# Recognition of a bacterial methyltransferase domain by a minibinder

The target is a bacterial protein containing a methyltransferase domain, and the sequence shown may be just one domain of it. Its site consists of a helix face, a neighboring strand with backbone groups available for pairing, and an acidic region beyond that strand.

Target sequence: MAFDYDKLYGESPDALGAPSPVFVDFFDRFERRGARVLDVGCGQGRDALFIARRGHSVVGVDIAPNGIRDLLAAAQAEALPVVGDVADLADYAPEGLFDVVLIDRTLHMMPPPARHAVLARLLDHVDAGGWLLIADERSNMAGLRAVIAGHAAGWTAHLSRGGTLFLQRG

Starting minibinder, 78 residues: MRPLYEEVEERLRTEDRVELTWDGQFIVIVDRQKDGTYDLFIAKKVSRGVFYSSPHIMKNLEELLDFLDKAVKGEVEV

The two are predicted to dock like this:
Amino acid sequence: MAFDYDKLYGESPDALGAPSPVFVDFFDRFERRGARVLDVGCGQGRDALFIARRGHSVVGVDIAPNGIRDLLAAAQAEALPVVGDVADLADYAPEGLFDVVLIDRTLHMMPPPARHAVLARLLDHVDAGGWLLIADERSNMAGLRAVIAGHAAGWTAHLSRGGTLFLQRG
Amino acid sequence: MRPLYEEVEERLRTEDRVELTWDGQFIVIVDRQKDGTYDLFIAKKVSRGVFYSSPHIMKNLEELLDFLDKAVKGEVEV
């Protein structure tokens, strides 16, 4: 039975806590100002909010309406440039291109064919010179790397270790 | 089918928080506040399985219901 994140968010507005240190470290070194970032499976905005605080615009996507509601409320309270899409990732195609596409422990929630199809679609939305940042279960990484290797663009790994994969599109 | 504003109004007679999906086209979360205002989260379907969303603060019930009616009719941007 899949965990019901929407029910959790409805019951606790700060359920997931602080942003992941690996993503904080990336954005602390990231020299682009005013980047456009897609946060895939954003929930209540654990990652999205800190990214927006660093001066980037964020599109957060999540299947959980309560998560997106909480994200937008928090962003509005801080006047942060965050928009929210409620979507099932199986059906989701973002609009336009992003400087960073961040996928923080989202893909493991779906079976391999679905997660591979989702990733393949998202690769098209990383702009030239842009970044794909993935954190997921270590066991899933071989499949995710195979999807990326099959993409028409070239990708350079800057971090590929355990359950973390940070790639830059050529 | 019952208009979205009527469904929300009916639910608000007994609840301070309304969560519903209407006609597969809208997702609505309404929270009545102690000061008589309403926090409205509304998401509108833009393609299969994808909803664009926005938060609103409504001054009173009349403004909330009017906004919901207009949103369904395409007379306001969600």

All structures and outcomes described here are computed predictions, and none has been tested by experiment.

In the starting complex, binder residues I27, I29, F41 and P55 cover the target helix from P65 to L72, and binder D31 forms a salt bridge with target R69. The binder's fourth strand pairs with the target's backbone at G84 and V86, while the loop before it reaches target D91. Each mutant is made from the running best and compared with it.

## I27W

The predicted consequence of I27W for complex formation is a large loss. Isoleucine 27, on the binder's second strand, rests against target P65. With tryptophan there, the binder cannot be placed reliably on the target. The indole may be too bulky for the space beside the proline ring, and the starting design is kept.

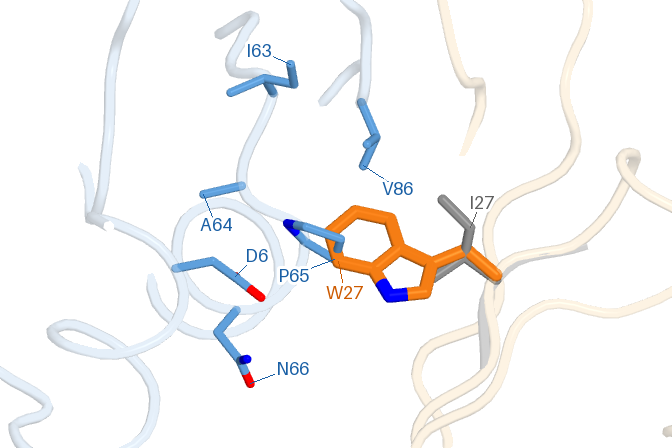
I27W is laid onto the earlier pose, with the old side chain in gray, the new one in orange and target residues, including P65, N66 and V86, in blue. Only one of the repeated predictions is pictured each time, with dashes for its possible hydrogen bonds; the text goes by what most predictions agree on, which may be fewer bonds.

## S53K

The S53K edit is predicted to hurt binding severely. Serine 53, on the binder's fourth strand, pairs backbone to backbone with target G84 and also offers its hydroxyl to that residue's backbone. The lysine mutant has no dependable binding geometry, plausibly because a long, charged chain is hard to accommodate where the strands meet.

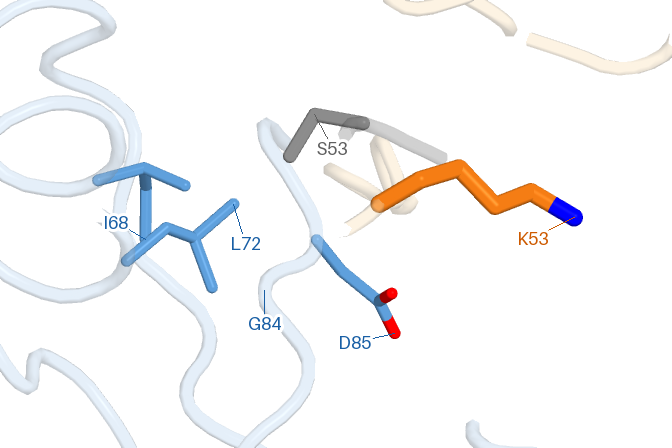
S53K is superimposed on the earlier pose beside target I68, L72, G84 and D85.

## S53A

Relative to the running best, S53A is expected to bind far better. Alanine gives up the side-chain hydrogen bond to target G84 but preserves the backbone pairing. A hydroxyl must shed water to enter an interface, and near the nonpolar target residues I68 and L72 its hydrogen bond may not repay that cost. S53A is carried forward.

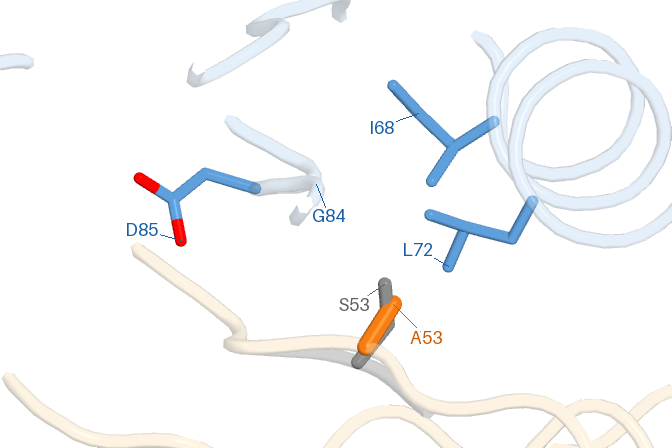
S53A is shown with target I68, L72, G84 and D85.

## I27V

If we introduce I27V, we see looser predicted binding. In the running best, binder I27 now touches target V86 as well as P65. Valine, with the same branching but one carbon fewer, reaches only P65. The missing nonpolar contact is a likely cause, and isoleucine stays.

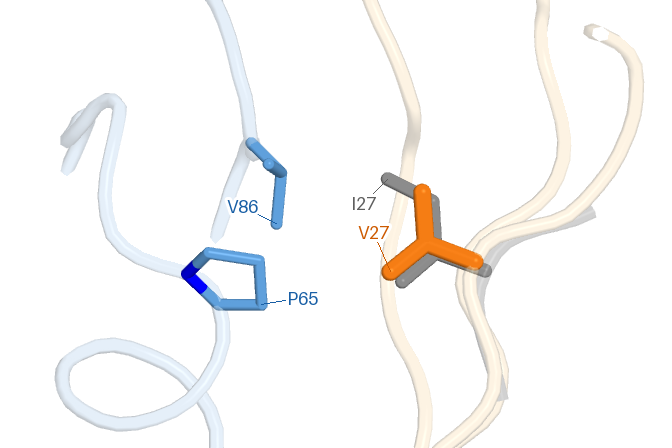
I27V is shown beside target P65 and V86.

## I27A

For I27A, the computed effect on the complex is a heavy loss. A methyl group replaces the binder side chain that spans target P65 and V86, and no trustworthy arrangement of the partners emerges. Together with the valine mutant, this suggests that the penalty grows as the side chain shrinks.

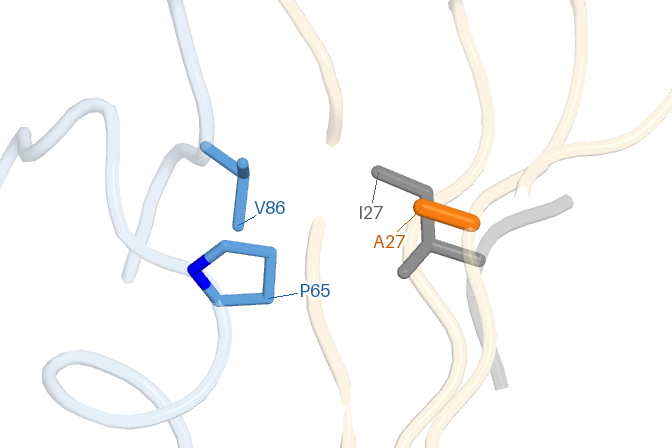
I27A appears with target P65 and V86.

## I27Y

The I27Y edit greatly weakens modelled binding. Tyrosine still meets target P65 but, despite its size, loses the contact with V86. Since smaller and larger replacements both fare worse, binder position 27 appears to depend on the particular shape of isoleucine.

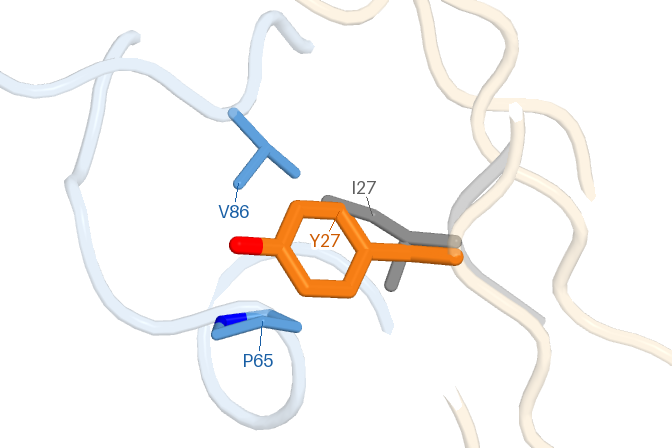
I27Y is drawn next to target P65 and V86.

## F41N

Compared with the running best, F41N is predicted to bind far worse. Phenylalanine 41 projects from the binder's third strand onto target P65, I68 and R69. With asparagine, the binder's placement becomes uncertain. A short polar amide is probably a poor substitute for a ring that covers so much hydrocarbon surface.

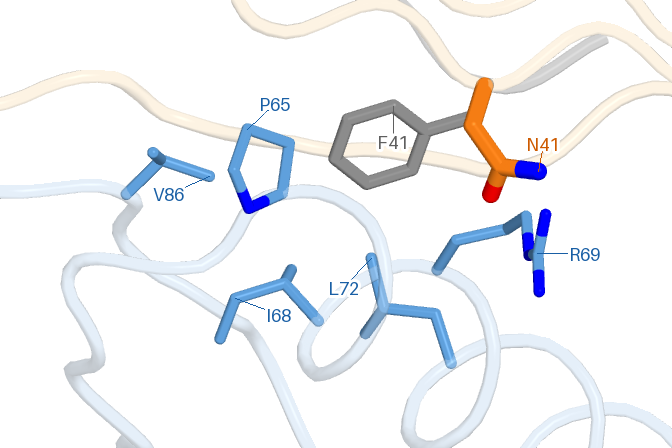
F41N is shown among target P65, I68, R69, L72 and V86.

## F41W

With F41W, we can expect much looser binding. Tryptophan is also aromatic, yet the mutant yields no reliable complex in which to trace the former contacts with target P65, I68 and R69. Aromatic character alone seems insufficient, and the fused rings may overfill the space. The binder keeps F41.

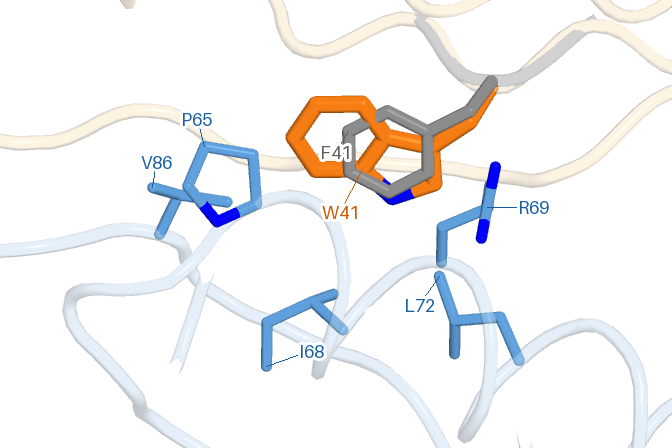
F41W is overlaid on the earlier pose near target P65, I68, R69 and L72.

## V50H

V50H makes no appreciable difference to predicted complex formation. Valine 50, on the binder's fourth strand, lies against target D85, A87 and Y92. Histidine keeps these contacts and adds a hydrogen bond to D85, while binder G49 gains a backbone hydrogen bond with target D88. The new bonds may merely replace bonds to water, and the edit is not retained.

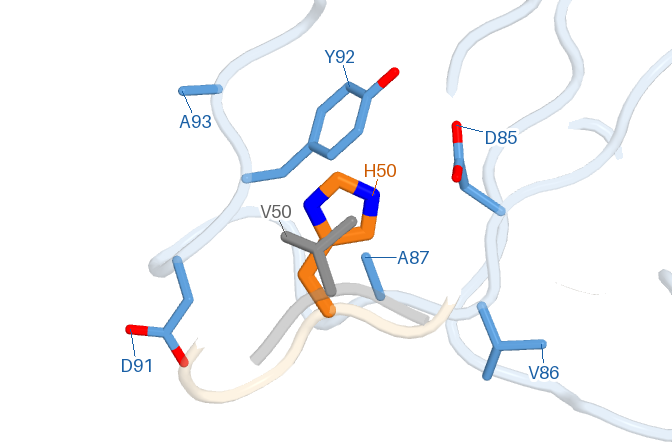
V50H is shown with nearby target residues, including D85, A87 and Y92.

## R48K

The R48K edit is predicted to help binding. Arginine 48, in the binder's loop, forms a salt bridge with target D91, whereas lysine carries the same charge but only grazes that aspartate. These contacts do not explain the improvement. R48K joins S53A in the running best.

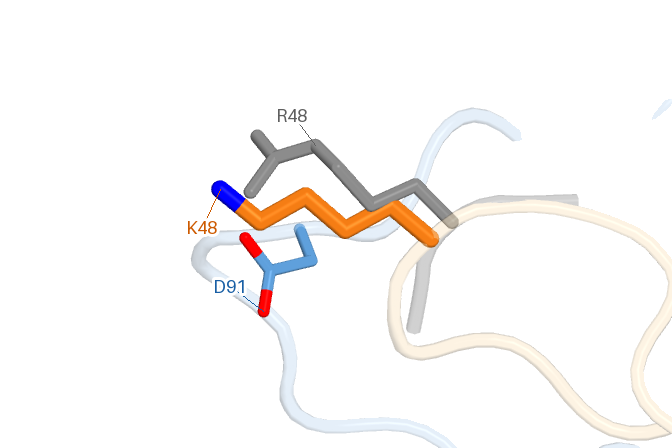
R48K is drawn opposite target D91.

## G49N

Against the running best, G49N is expected to bind worse. Glycine 49 of the binder's loop skims target V86, A87, D88 and D91, and asparagine makes a hydrogen bond to D91. Glycine permits backbone angles that are costly for other residues, so strain in the loop may outweigh the added bond. Glycine stays.

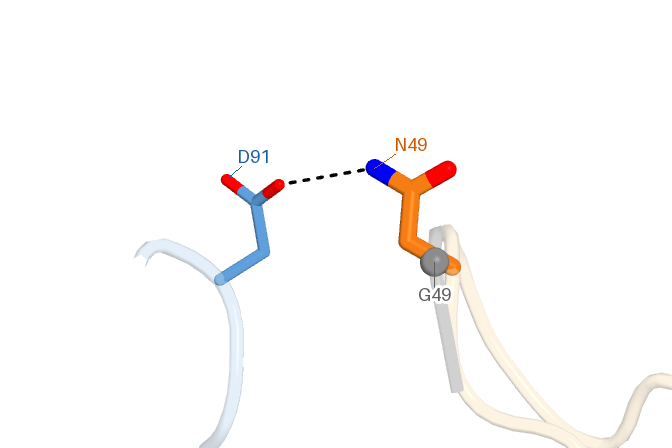
G49N is shown near target D91.

## P55F

If we introduce P55F, we see much tighter predicted binding. Proline 55, on the binder's fourth strand, contacts only target L72, while phenylalanine extends across R69, L72 and A73. Elsewhere, binder D39 gains a salt bridge with target R69, binder G49 pairs with the backbone of target D88, and binder I27 loses touch with target V86.

Broader coverage of the helix is a plausible source of the gain. Removing proline, which lacks a backbone NH and suits strands poorly, may also contribute. P55F is carried forward with S53A + R48K.

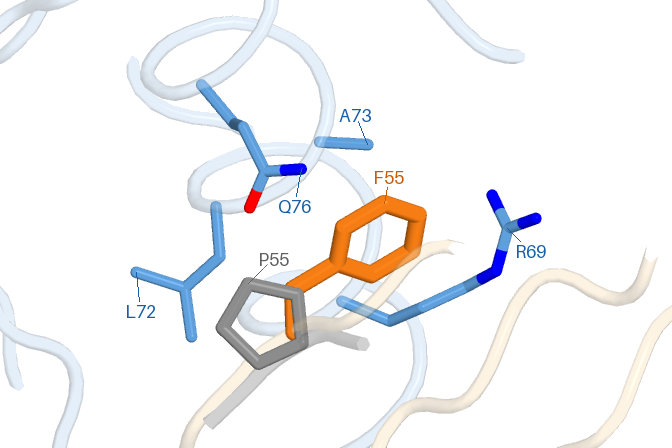
P55F is shown against target R69, L72, A73 and Q76.

## K48L

The modelled consequence of K48L is essentially no change. In the current running best, binder K48 does form a salt bridge with target D91. Leucine scarcely reaches that residue, and the backbone bond between binder G49 and target D88 also disappears. Neither interaction seems essential, perhaps because water competes well around this loop. Lysine is kept.

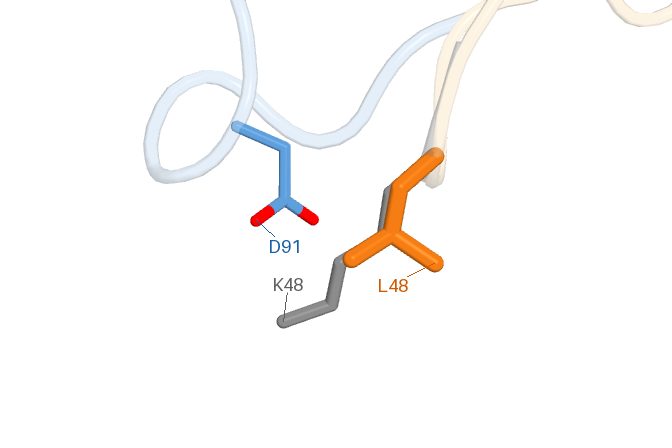
K48L appears beside target D91.

## F41I

The F41I edit sharply reduces predicted binding. Where phenylalanine covers target P65, I68 and R69, isoleucine meets R69 and L72. Binder F55 picks up a contact with target Q76, and binder G49 loses its backbone bond to target D88. Leaving target P65 and I68 less covered probably costs more than the new contacts return. All three replacements point to a specific fit for the phenyl ring.

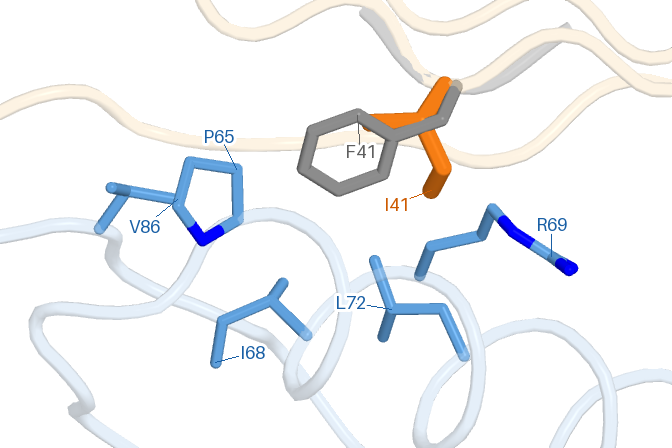
F41I is drawn with target P65, I68, R69, L72 and V86.

## A53L

Relative to the running best, A53L is computed to bind far worse. Binder A53 pairs with the backbone of target G84, but the leucine mutant finds no convincing position on the target. Nonpolar leucine thus shares the fate of charged lysine, which suggests that room is the limitation here. Alanine remains.

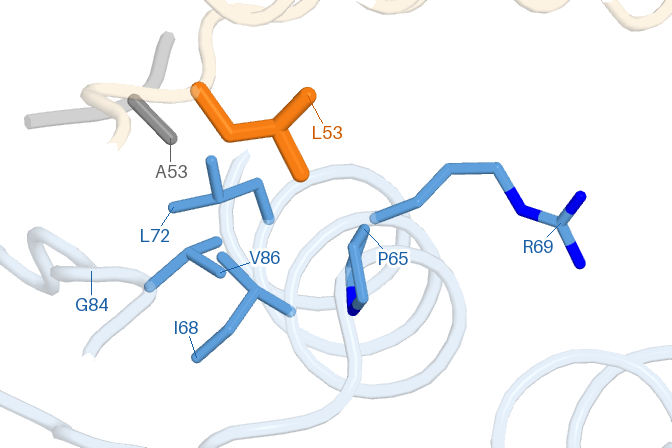
A53L is shown amid target residues including I68, L72, G84 and V86.

## Y52G

On introducing Y52G, we see predicted binding hold steady. Tyrosine 52, on the binder's fourth strand, leans on target D85, while glycine only brushes G84 and D85. The backbone bond from binder G49 to target D88 is lost as well. The ring apparently contributes little to recognition, but removing it brings no advantage, and tyrosine is kept.

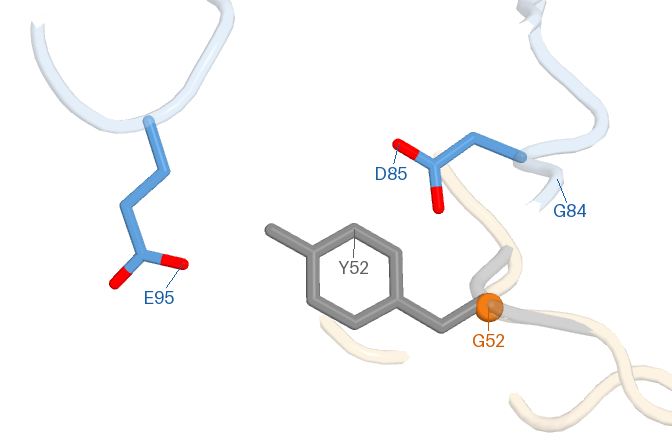
Y52G is shown with target G84, D85 and E95.

## S54T

For S54T, the predicted result is much the same binding as before. At this position on the binder's fourth strand, serine and threonine each make only glancing contact with target L72, so the extra methyl probably has little to act on. Binder G49 loses its backbone bond to target D88, and binder Y52 its contact with target D85, at no evident cost. The edit is not carried forward.

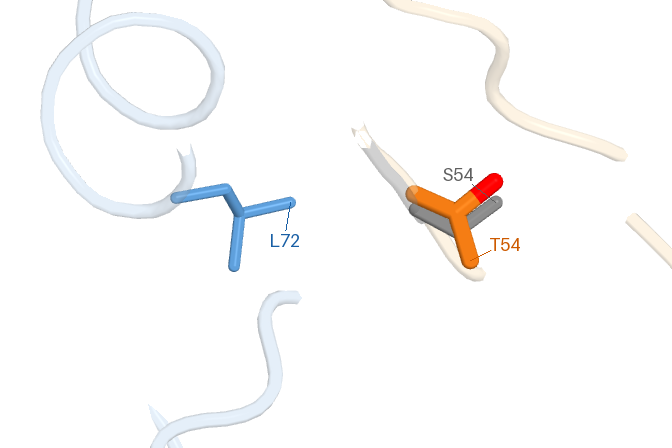
S54T is drawn beside target L72.

## R48K + S53A + P55F

The best design of the series carries R48K + S53A + P55F. It is predicted to bind far better than the starting design, and its interface is modelled with confidence.

Final sequence: MRPLYEEVEERLRTEDRVELTWDGQFIVIVDRQKDGTYDLFIAKKVSKGVFYASFHIMKNLEELLDFLDKAVKGEVEV

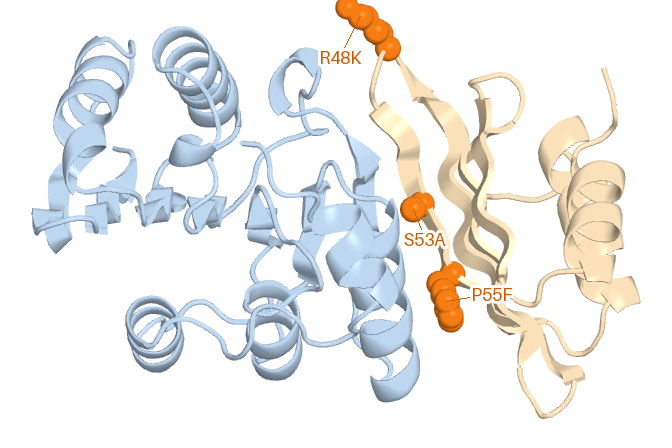
The whole final complex is shown with the target in pale blue, the binder in pale orange and the side chains that differ from the start as orange spheres.

## What this target wants from a binder

The predictions favor a closely fitted nonpolar surface against the target helix: isoleucine at binder position 27 over target P65, phenylalanine at 41 over P65, I68 and R69, and phenylalanine at 55 over R69, L72 and A73. Binder I29 adds to this surface, binder D31 and D39 form salt bridges with target R69, and binder R17 and E19 hydrogen-bond to target N66, although no mutant tests these residues.

Along the target strand, the favored design pairs the backbones of binder F51 and A53 with target V86 and G84. Position 53 does best with a small nonpolar side chain. In the binder's loop, glycine is preferred to asparagine at 49 and lysine to arginine at 48, where leucine does about as well as lysine. Binder positions 50, 52 and 54 tolerate the replacements tried.

The predictions argue against changing the size or shape of binder I27 or F41, and against a long side chain at 53. They also show no benefit from the hydrogen bonds added toward the target's acidic residues at positions 49 and 50, so steric fit appears to be the better guide at this site.